Mutating an antibody against a PqqD family protein

The target is a small PqqD family protein from a Gammaproteobacteria bacterium, and the sequence used here may be just one domain of it. The site combines a stretch of strand and loop with a neighboring helical surface that mixes charged and greasy side chains. The binder is an antibody Fv, with a heavy and a light variable domain.

Target sequence: MADYDLAMTVTRHIALSPKAICQEVHGEMVILDMESEQYFSLNEVGSKLWRLLESDSNLSLAIIGLLDQYEVEGNQLRRDVELLVAELISAGLVSESHVAN

Starting antibody: VH: EVQLVESGGGLVQPGGSLRLSCATSGFNFSTYFMSWVRQAPGKGLVWIGEVSTSGDDTNYTPSLKDQFTISRDNAKNTLYLQMNSLRAEDTAVYYCTRPGARFLDNYNGNKDYWGQGTLVTVSS VL: DIQMTQSPSSLSASVGDRVTITCRASQDISKYLNWYQQKPGKAPKLLIYYADKLASGVPSRFSGSGSGTDFTFTISSLQPEDIATYYCQQDYDSVYTFGQGTKLEIK

Co-folded model of the target and the binder:
Amino acid sequence: MADYDLAMTVTRHIALSPKAICQEVHGEMVILDMESEQYFSLNEVGSKLWRLLESDSNLSLAIIGLLDQYEVEGNQLRRDVELLVAELISAGLVSESHVAN
Amino acid sequence: EVQLVESGGGLVQPGGSLRLSCATSGFNFSTYFMSWVRQAPGKGLVWIGEVSTSGDDTNYTPSLKDQFTISRDNAKNTLYLQMNSLRAEDTAVYYCTRPGARFLDNYNGNKDYWGQGTLVTVSS
Amino acid sequence: DIQMTQSPSSLSASVGDRVTITCRASQDISKYLNWYQQKPGKAPKLLIYYADKLASGVPSRFSGSGSGTDFTFTISSLQPEDIATYYCQQDYDSVYTFGQGTKLEIK
């Protein structure tokens, strides 16, 4: 019985900013932050992550959704998501919160 | 303007240790992953590793993992590379980098940033 | 580690020539392949990412193509300022690796 995994987990939530203006262009999400005047374009995988987070802010569920759709190593995907989330937080387009399990 | 400035390079004897610093400015350092890359004279680029925003998670090229430690001080906006048990093949220019997120596309700034590098020479 | 093999290791071409450099990955890396330019004494500069996307401010004479294991970098009309060493680099897995480089010289 591997109960140590359940006791140590924290649920991470990524909330999308209501101030971000989003539009899909040729299958890729373009995000405009009206306050900073910065434009962000997410590639195909990043765009699907954004859409998954729109429907459910639970980051773990979004990662699972991407792993179901793409042939990518799980550890590599988690790192990619961390890098993307870091950039989006820095731009004010998302915020992160935690819920203890 | 984003700036990454490496320092701490110089001449060191084999078996010695050296700590490199990368002073950063022009961005919110604490919200970005940071990396180190090296290049031996006349040779190609070798990625060393990276550190997460908090500094709690690191990842390294496996052959370098036991020799190098990447850390950061977010209060000082500074990235570090601790190098131990240095050998002649560790002679290189060491670059500090702010890597881009590979899921971002059409970013209206530079995708990644590199410092100008600092030379480490390991020689008797 | 994923090995990246560039070809050729060096080449010499005239201004105005079309230049092609290839990069082969030891396994399928999808389109997670970048191209860097490095001029003597300078840090590398990203030119192409995700196999075929131009980085900000990069002239349109530079292009990339490919997917899987075989990738191509092209300069459509070589300019004097393009003297450099060019590197491919995979960011498919967590341990990034570079090709050995291609030194480009002008005749």
């Amino acid at each position: 019985m591997a109960d140590y995994d359940l006791a140590m987990t924290v649920t991470r939530h990524i909330a999308l900013s209501p101030k971000a203006i989003c539009q899909e262009v040729h299958g890729e999400m373009v995000i405009l932050d009206m306050e900073s005047e910065q434009y962000f374009s997410l590639n195909e995988v990043g765009s699907k992550l954004w859409r998954l987070l729109e429907s459910d802010s639970n980051l773990s569920l979004a990662i699972i959704g991407l792993l179901d759709q793409y042939e990518v190593e799980g550890n590599q995907l988690r790192r990619d998501v961390e890098l993307l989330v870091a950039e989006l937080i820095s731009a004010g387009l998302v915020s992160e919160s935690h819920v203890a399990n | 303007e984003v700036q990454l400035v490496e320092s701490g390079g110089g001449l060191v004897q084999p078996g010695g240790s050296l700590r490199l610093s990368c002073a950063t400015s022009g961005f919110n350092f604490s919200t970005y992953f940071m990396s180190w890359v090296r290049q031996a004279p006349g040779k190609g680029l070798v990625w060393i590793g990276e550190v997460s925003t908090s500094g709690d998670d690191t990842n390294y090229t496996p052959s370098l993992k036991d020799q190098f430690t990447i850390s950061r001080d977010n209060a000082k906006n500074t990235l570090y590379l601790q190098m131990n048990s240095l050998r002649a093949e560790d002679t290189a220019v060491y670059y500090c980098t702010r890597p881009g997120a590979r899921f971002l596309d059409n970013y209206n700034g530079n995708k990644d940033y590199w410092g100008q590098g600092t030379l480490v020479t390991v020689s008797s | 580690d994923i090995q990246m093999t560039q070809s050729p290791s060096s080449l010499s071409a005239s201004v105005g020539d079309r230049v092609t450099i290839t990069c082969r990955a030891s396994q399928d890396i999808s389109k997670y392949l970048n191209w860097y330019q490095q001029k003597p004494g300078k840090a590398p500069k990203l030119l192409i990412y995700y196999a075929d996307k131009l980085a900000s401010g990069v002239p349109s004479r530079f292009s990339g193509s490919g997917s899987g294991t075989d990738f191509t970098f092209t300069i459509s009309s070589l300019q004097p300022e393009d003297i450099a060493t060019y590197y491919c680099q995979q960011d498919y897995d967590s341990v990034y690796t570079f090709g050995q480089g291609t030194k480009l010289e002008i005749k």

Residues are numbered sequentially along each chain, not by an antibody convention. All structures and binding effects described here are computer predictions, with no laboratory measurement behind them.

In the starting model, the heavy CDR-H3 loop does most of the touching. Heavy F103 nestles among target N43, V45, G46, L77, D80 and L84, while the loop's backbone hydrogen bonds to target S41 and N43. Nearby, heavy E50 forms a salt bridge with target R79. A script picks the mutations, and each mutant is built on and compared with the best design so far, the incumbent.

The first mutant is heavy N106F, in CDR-H3, where the asparagine rests against target S41. It comes out about level with the incumbent and is not kept. The phenylalanine reaches target F40, L42, L84 and E87, but the antibody shifts its pose, and heavy F33 and A101 both lose their hold on target L83. The new hydrophobic packing may simply be offset by what the shift gives up.

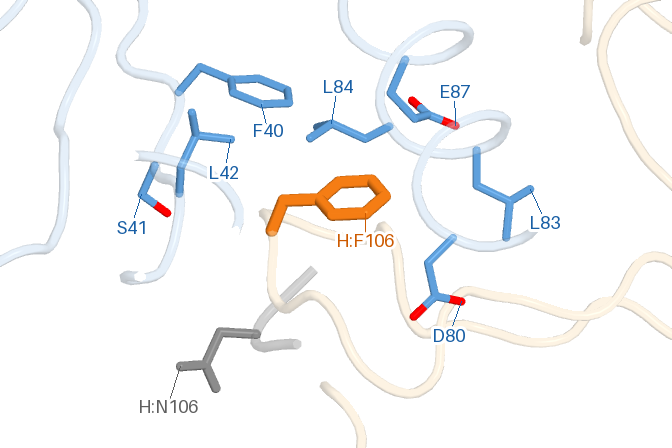
Heavy N106F near target F40, S41, L42, L84 and E87, with the old binder laid onto the new pose, the old side chain in gray, the new one in orange and target residues in blue. The close-ups each come from a single predicted structure, whose polar contacts are dashed; the text follows the consensus of the predictions, so the two can differ.

Heavy F33L changes a CDR-H1 ring that lies against target E82 and L83. The score does not separate this mutant from the incumbent, so phenylalanine stays. The leucine leans on target R79 instead, and heavy Y107 loses touch with target F40. Apparently a smaller hydrophobic side chain can find a comparable resting place on this helix.

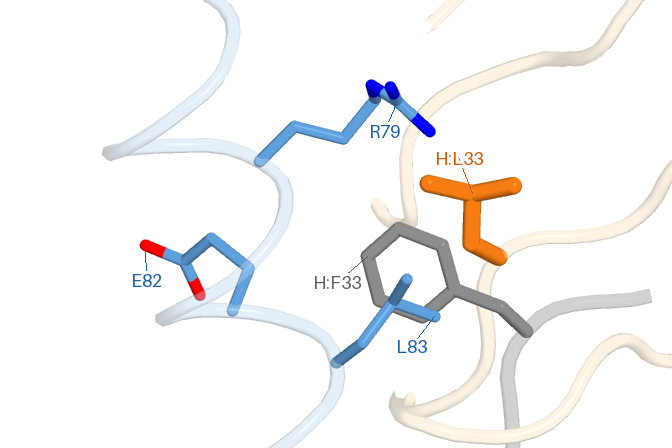
Heavy F33L with target R79, E82 and L83.

Heavy R102Y replaces a CDR-H3 arginine that packs against target D80 and forms a salt bridge with it. The mutant is expected to be a much weaker binder. The model cannot place it on the target with confidence, so there are no new contacts to read. Tyrosine has no positive charge to offer the aspartate, which is a likely part of the problem.

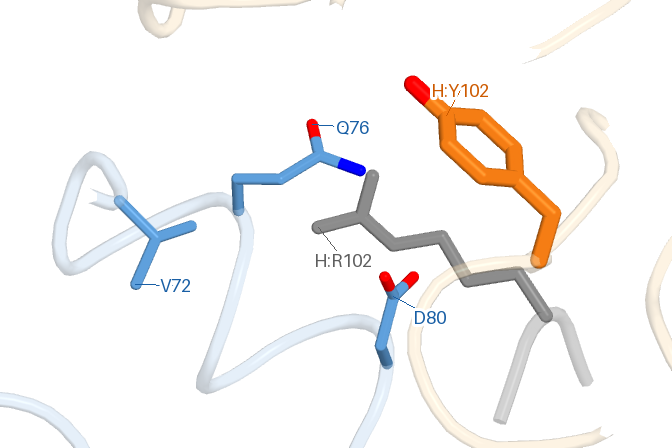
Heavy R102Y with target V72, Q76 and D80.

In heavy G100S, a CDR-H3 glycine that only grazes target L83 gains a small polar side chain. This one is inferior by the score, and its pose is uncertain. So faint a contact does not explain the loss. Glycine allows backbone shapes that other residues find awkward, and the loop may rely on that freedom here.

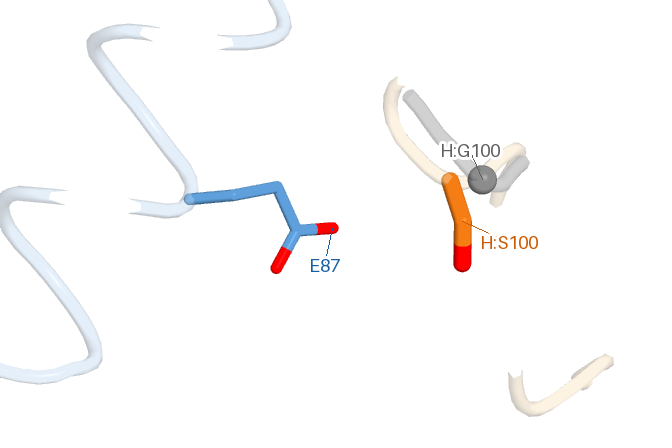
Heavy G100S with target E87.

Heavy R102P returns to the arginine paired with target D80. The prediction is for weaker binding, with no dependable placement on the target. Proline cannot form the salt bridge, and it also constrains the backbone right beside heavy F103. Either effect could contribute.

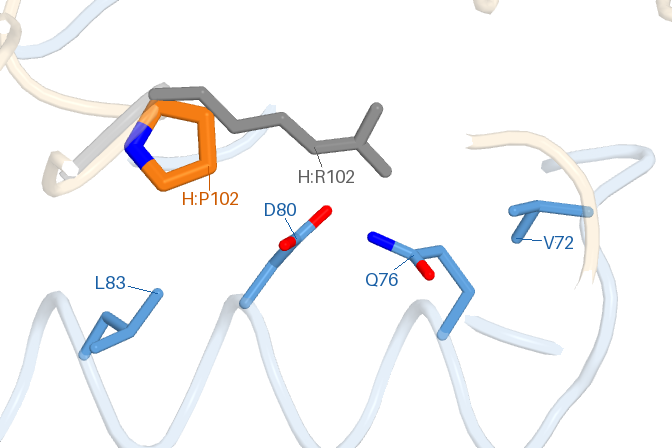
Heavy R102P with target V72, Q76, D80 and L83.

Light D91E lengthens an acidic CDR-L3 side chain that just brushes target Q76. Predicted binding is essentially unchanged, and the mutation is left behind. The glutamate makes equally slight contact with Q76, though a little packing is lost elsewhere, including that of heavy F33 on target L83. Keeping the same charge at the margin of the interface seems to matter little.

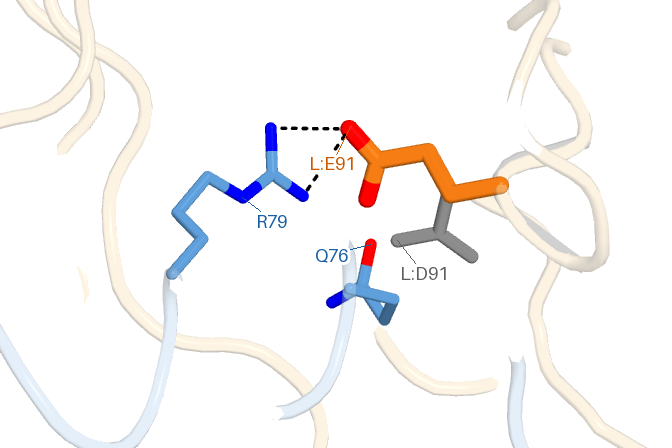
Light D91E with target Q76 and R79, the old binder laid onto the new pose.

Heavy L104Q alters the CDR-H3 leucine that sits against target F40, L84 and E87. By the score it is far inferior, and no reliable complex emerges. Glutamine is similar in size but ends in a polar amide. Target F40 and L84 offer that amide no side-chain hydrogen bonds, so the likely cost is the loss of a well-matched hydrophobic contact.

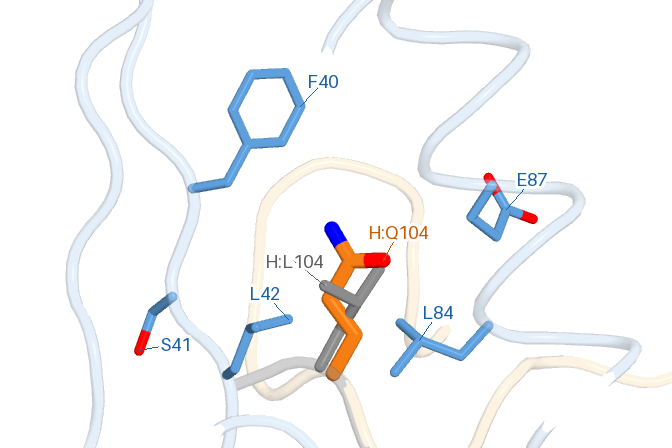
Heavy L104Q with target F40, S41, L42, L84 and E87.

With heavy R102V, the salt-bridge partner of target D80 becomes a short, branched hydrocarbon. It is expected to bind more weakly than the incumbent, and again the model is unsure where it sits. An aromatic ring, a proline and a valine have now all lost ground here. Their shapes differ widely, which points to the missing positive charge as the common cause.

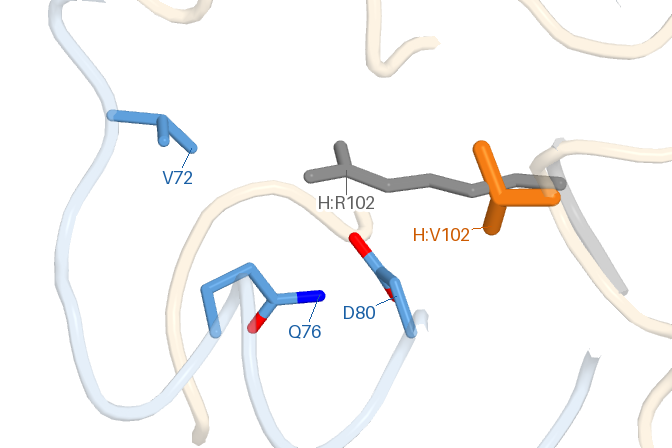
Heavy R102V with target V72, Q76 and D80.

Heavy F33Y/P99R makes two changes at once. Heavy F33 packs against target E82 and L83, while heavy P99, near the base of CDR-H3, has no steady contact with the target. The pair is far inferior by the score and yields no trustworthy pose. Swapping proline for a large charged residue could reshape the loop, or the tyrosine hydroxyl could fit poorly, but this mutant cannot apportion the blame.

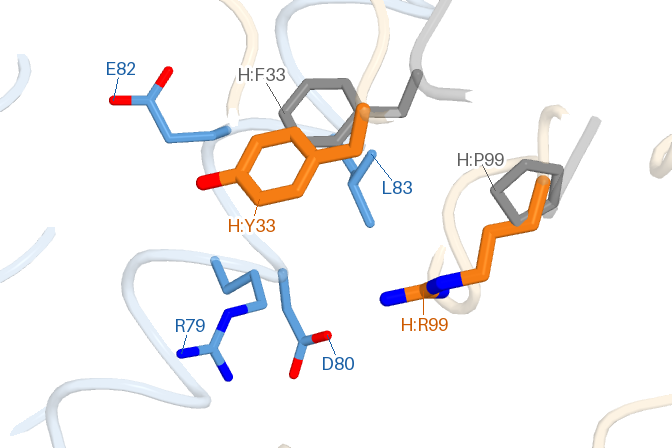
Heavy F33Y/P99R with target R79, D80, E82 and L83.

Heavy T53V/D105Q is another pair. Heavy T53, in CDR-H2, has no consistent contact with the target. Heavy D105, in CDR-H3, makes a backbone hydrogen bond with target S41 and packs against S41 and N43, with its negative charge close to that of target E28. The mutant is expected to be a stronger binder and becomes the incumbent, carrying both mutations forward.

The glutamine keeps the backbone bond and the packing, adds target L42 and hydrogen bonds to target E28. Next door, heavy N106 gains a hydrogen bond to the backbone of target Y39, while heavy Y107 loses target F40. Turning a repulsion between acids into a hydrogen bond is an attractive explanation, especially as heavy V53 still makes no steady contact. Neither mutation is tested alone, however, so the credit belongs to the pair.

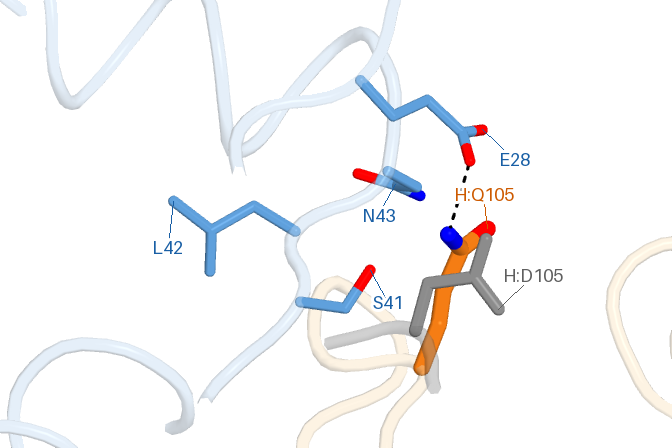
Heavy D105Q with target E28, S41, L42 and N43.

Heavy A101F/N106L changes two CDR-H3 residues. The alanine packs against target L83, and the asparagine now lies on target F40 while hydrogen bonding to the backbone of target Y39. Much weaker binding is predicted, and the model settles on no convincing pose. A phenylalanine may be too large for the alanine's space, and leucine cannot make the asparagine's side-chain hydrogen bonds. Heavy N106F was tolerated in the starting design, which casts some suspicion on heavy A101F without isolating it.

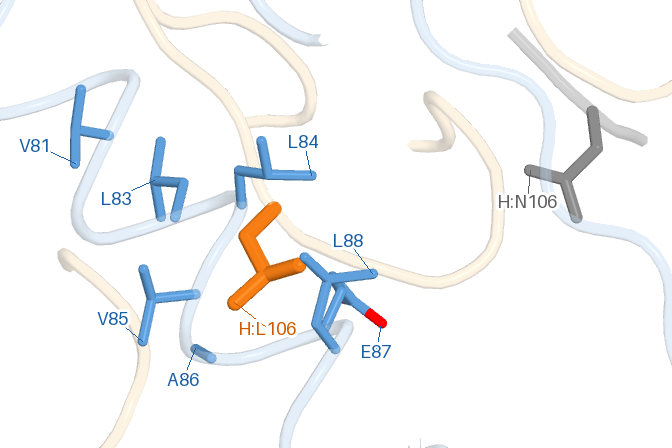
Heavy N106L with target V81, L83, L84, V85, A86, E87 and L88, the mutant laid onto the earlier design's pose.

Light Y92N exchanges a CDR-L3 tyrosine, only marginally in contact with target Q76, for a smaller polar residue. It is far superior by the score and takes over as the incumbent. The asparagine hardly reaches Q76 either, and the one gain at the interface is elsewhere, a hydrogen bond from heavy N106 to the backbone of target S41. The contacts do not account for so large an improvement. Removing the ring might let the neighboring loops settle differently, but that is a guess.

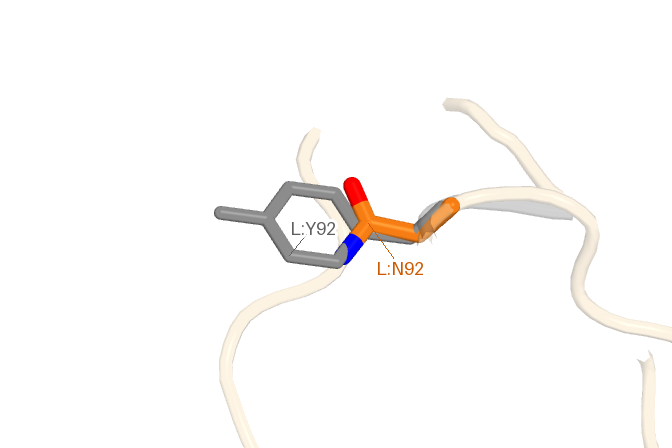
Light Y92N, with the old binder laid onto the new pose and no target residue close enough to be drawn.

Heavy N106Q adds a methylene to the asparagine, which in this incumbent packs against target F40 and hydrogen bonds to the backbone of target Y39 and S41. The mutant is inferior by the score. The glutamine keeps F40 but trades the backbone bonds for a bond to target Q38. The pose shifts too, with heavy F33 leaving target R79 and heavy Y32 sliding from target A86 and E87 to S90. Asparagine's shorter reach seems to suit the strand in this design, although the earlier tie with phenylalanine shows that other arrangements can be tolerated.

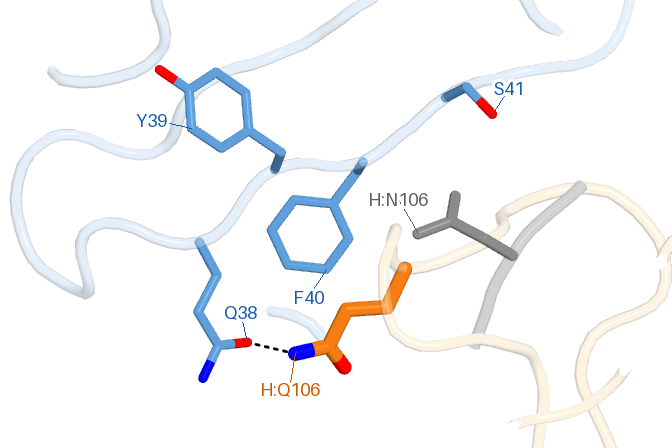
Heavy N106Q with target Q38, Y39, F40 and S41.

Heavy R102K revisits the arginine, which by now rests against target Q76 while keeping its salt bridge to target D80. This mutant is expected to be a stronger binder, and it becomes the incumbent. The lysine preserves the salt bridge and packs against D80 itself. Heavy P99 gains contact with target L83, and heavy N106 swaps its hydrogen bond to target S41 for packing against it. Together with the uncharged substitutions tried earlier, this suggests that the position needs a positive charge, and that lysine's slimmer tip delivers it with a better fit.

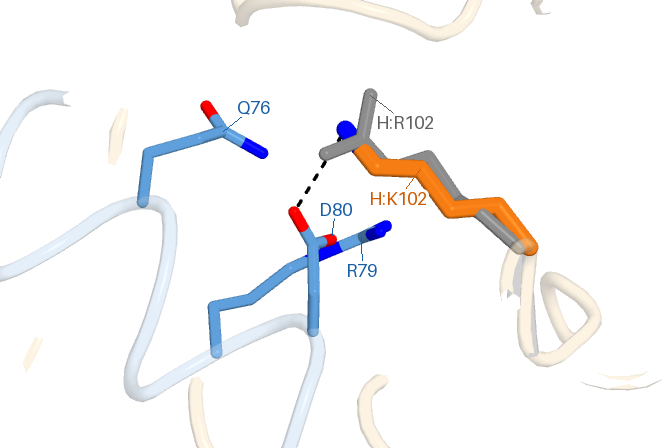
Heavy R102K with target Q76, R79 and D80.

Heavy F33W enlarges the CDR-H1 ring, which now spans target R79, E82 and L83. The score is about even, and the incumbent stands. Tryptophan keeps the packing on R79 and L83 and hydrogen bonds to E82. Elsewhere, heavy D57 gains a salt bridge with target R78, and heavy N106 regains its bond to the backbone of target S41. These polar contacts may gain little because water competes for the same groups. As with leucine, the position seems tolerant of a change in size.

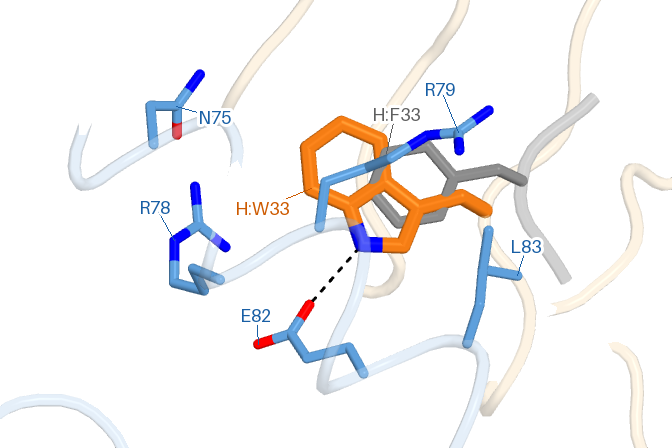
Heavy F33W with target N75, R78, R79, E82 and L83.

The best design overall carries heavy T53V/R102K/D105Q and light Y92N. It is expected to be a much stronger binder than the starting antibody, and its modelled interface is confident.

Final antibody: VH: EVQLVESGGGLVQPGGSLRLSCATSGFNFSTYFMSWVRQAPGKGLVWIGEVSVSGDDTNYTPSLKDQFTISRDNAKNTLYLQMNSLRAEDTAVYYCTRPGAKFLQNYNGNKDYWGQGTLVTVSS VL: DIQMTQSPSSLSASVGDRVTITCRASQDISKYLNWYQQKPGKAPKLLIYYADKLASGVPSRFSGSGSGTDFTFTISSLQPEDIATYYCQQDNDSVYTFGQGTKLEIK

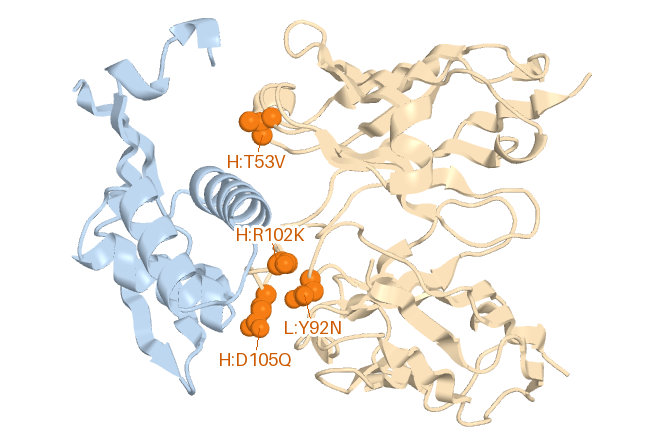
The whole final complex, with the target in pale blue, the antibody in pale orange and the side chains that differ from the start as orange spheres.

For this target, the predictions favor an interface built around CDR-H3. Heavy F103 sits among target V45, G46, L77 and L84 in both the starting and final models, though it is never mutated. Beside it, heavy 102 wants a positive charge for target D80, preferably lysine, and heavy 104 does far better with leucine than with polar glutamine. Along the strand, the favored loop keeps its backbone bonds to target S41 and N43, with a short amide at heavy 106 and a neutral hydrogen-bond donor at heavy 105 facing target E28, the latter tested only alongside heavy T53V.

On the helix, heavy 33 accepts hydrophobic side chains of several sizes, and the final model has untested salt bridges from heavy E50 to target R79 and from heavy R98 to target E87. At light 92, asparagine is strongly favored over tyrosine, for reasons the contacts leave unclear. The predictions argue against removing the charge at heavy 102, making heavy 104 polar, lengthening heavy 106 to glutamine or giving up the glycine at heavy 100. Bulky replacements for heavy P99 and A101 also call for caution, though each is seen only as part of a double mutant.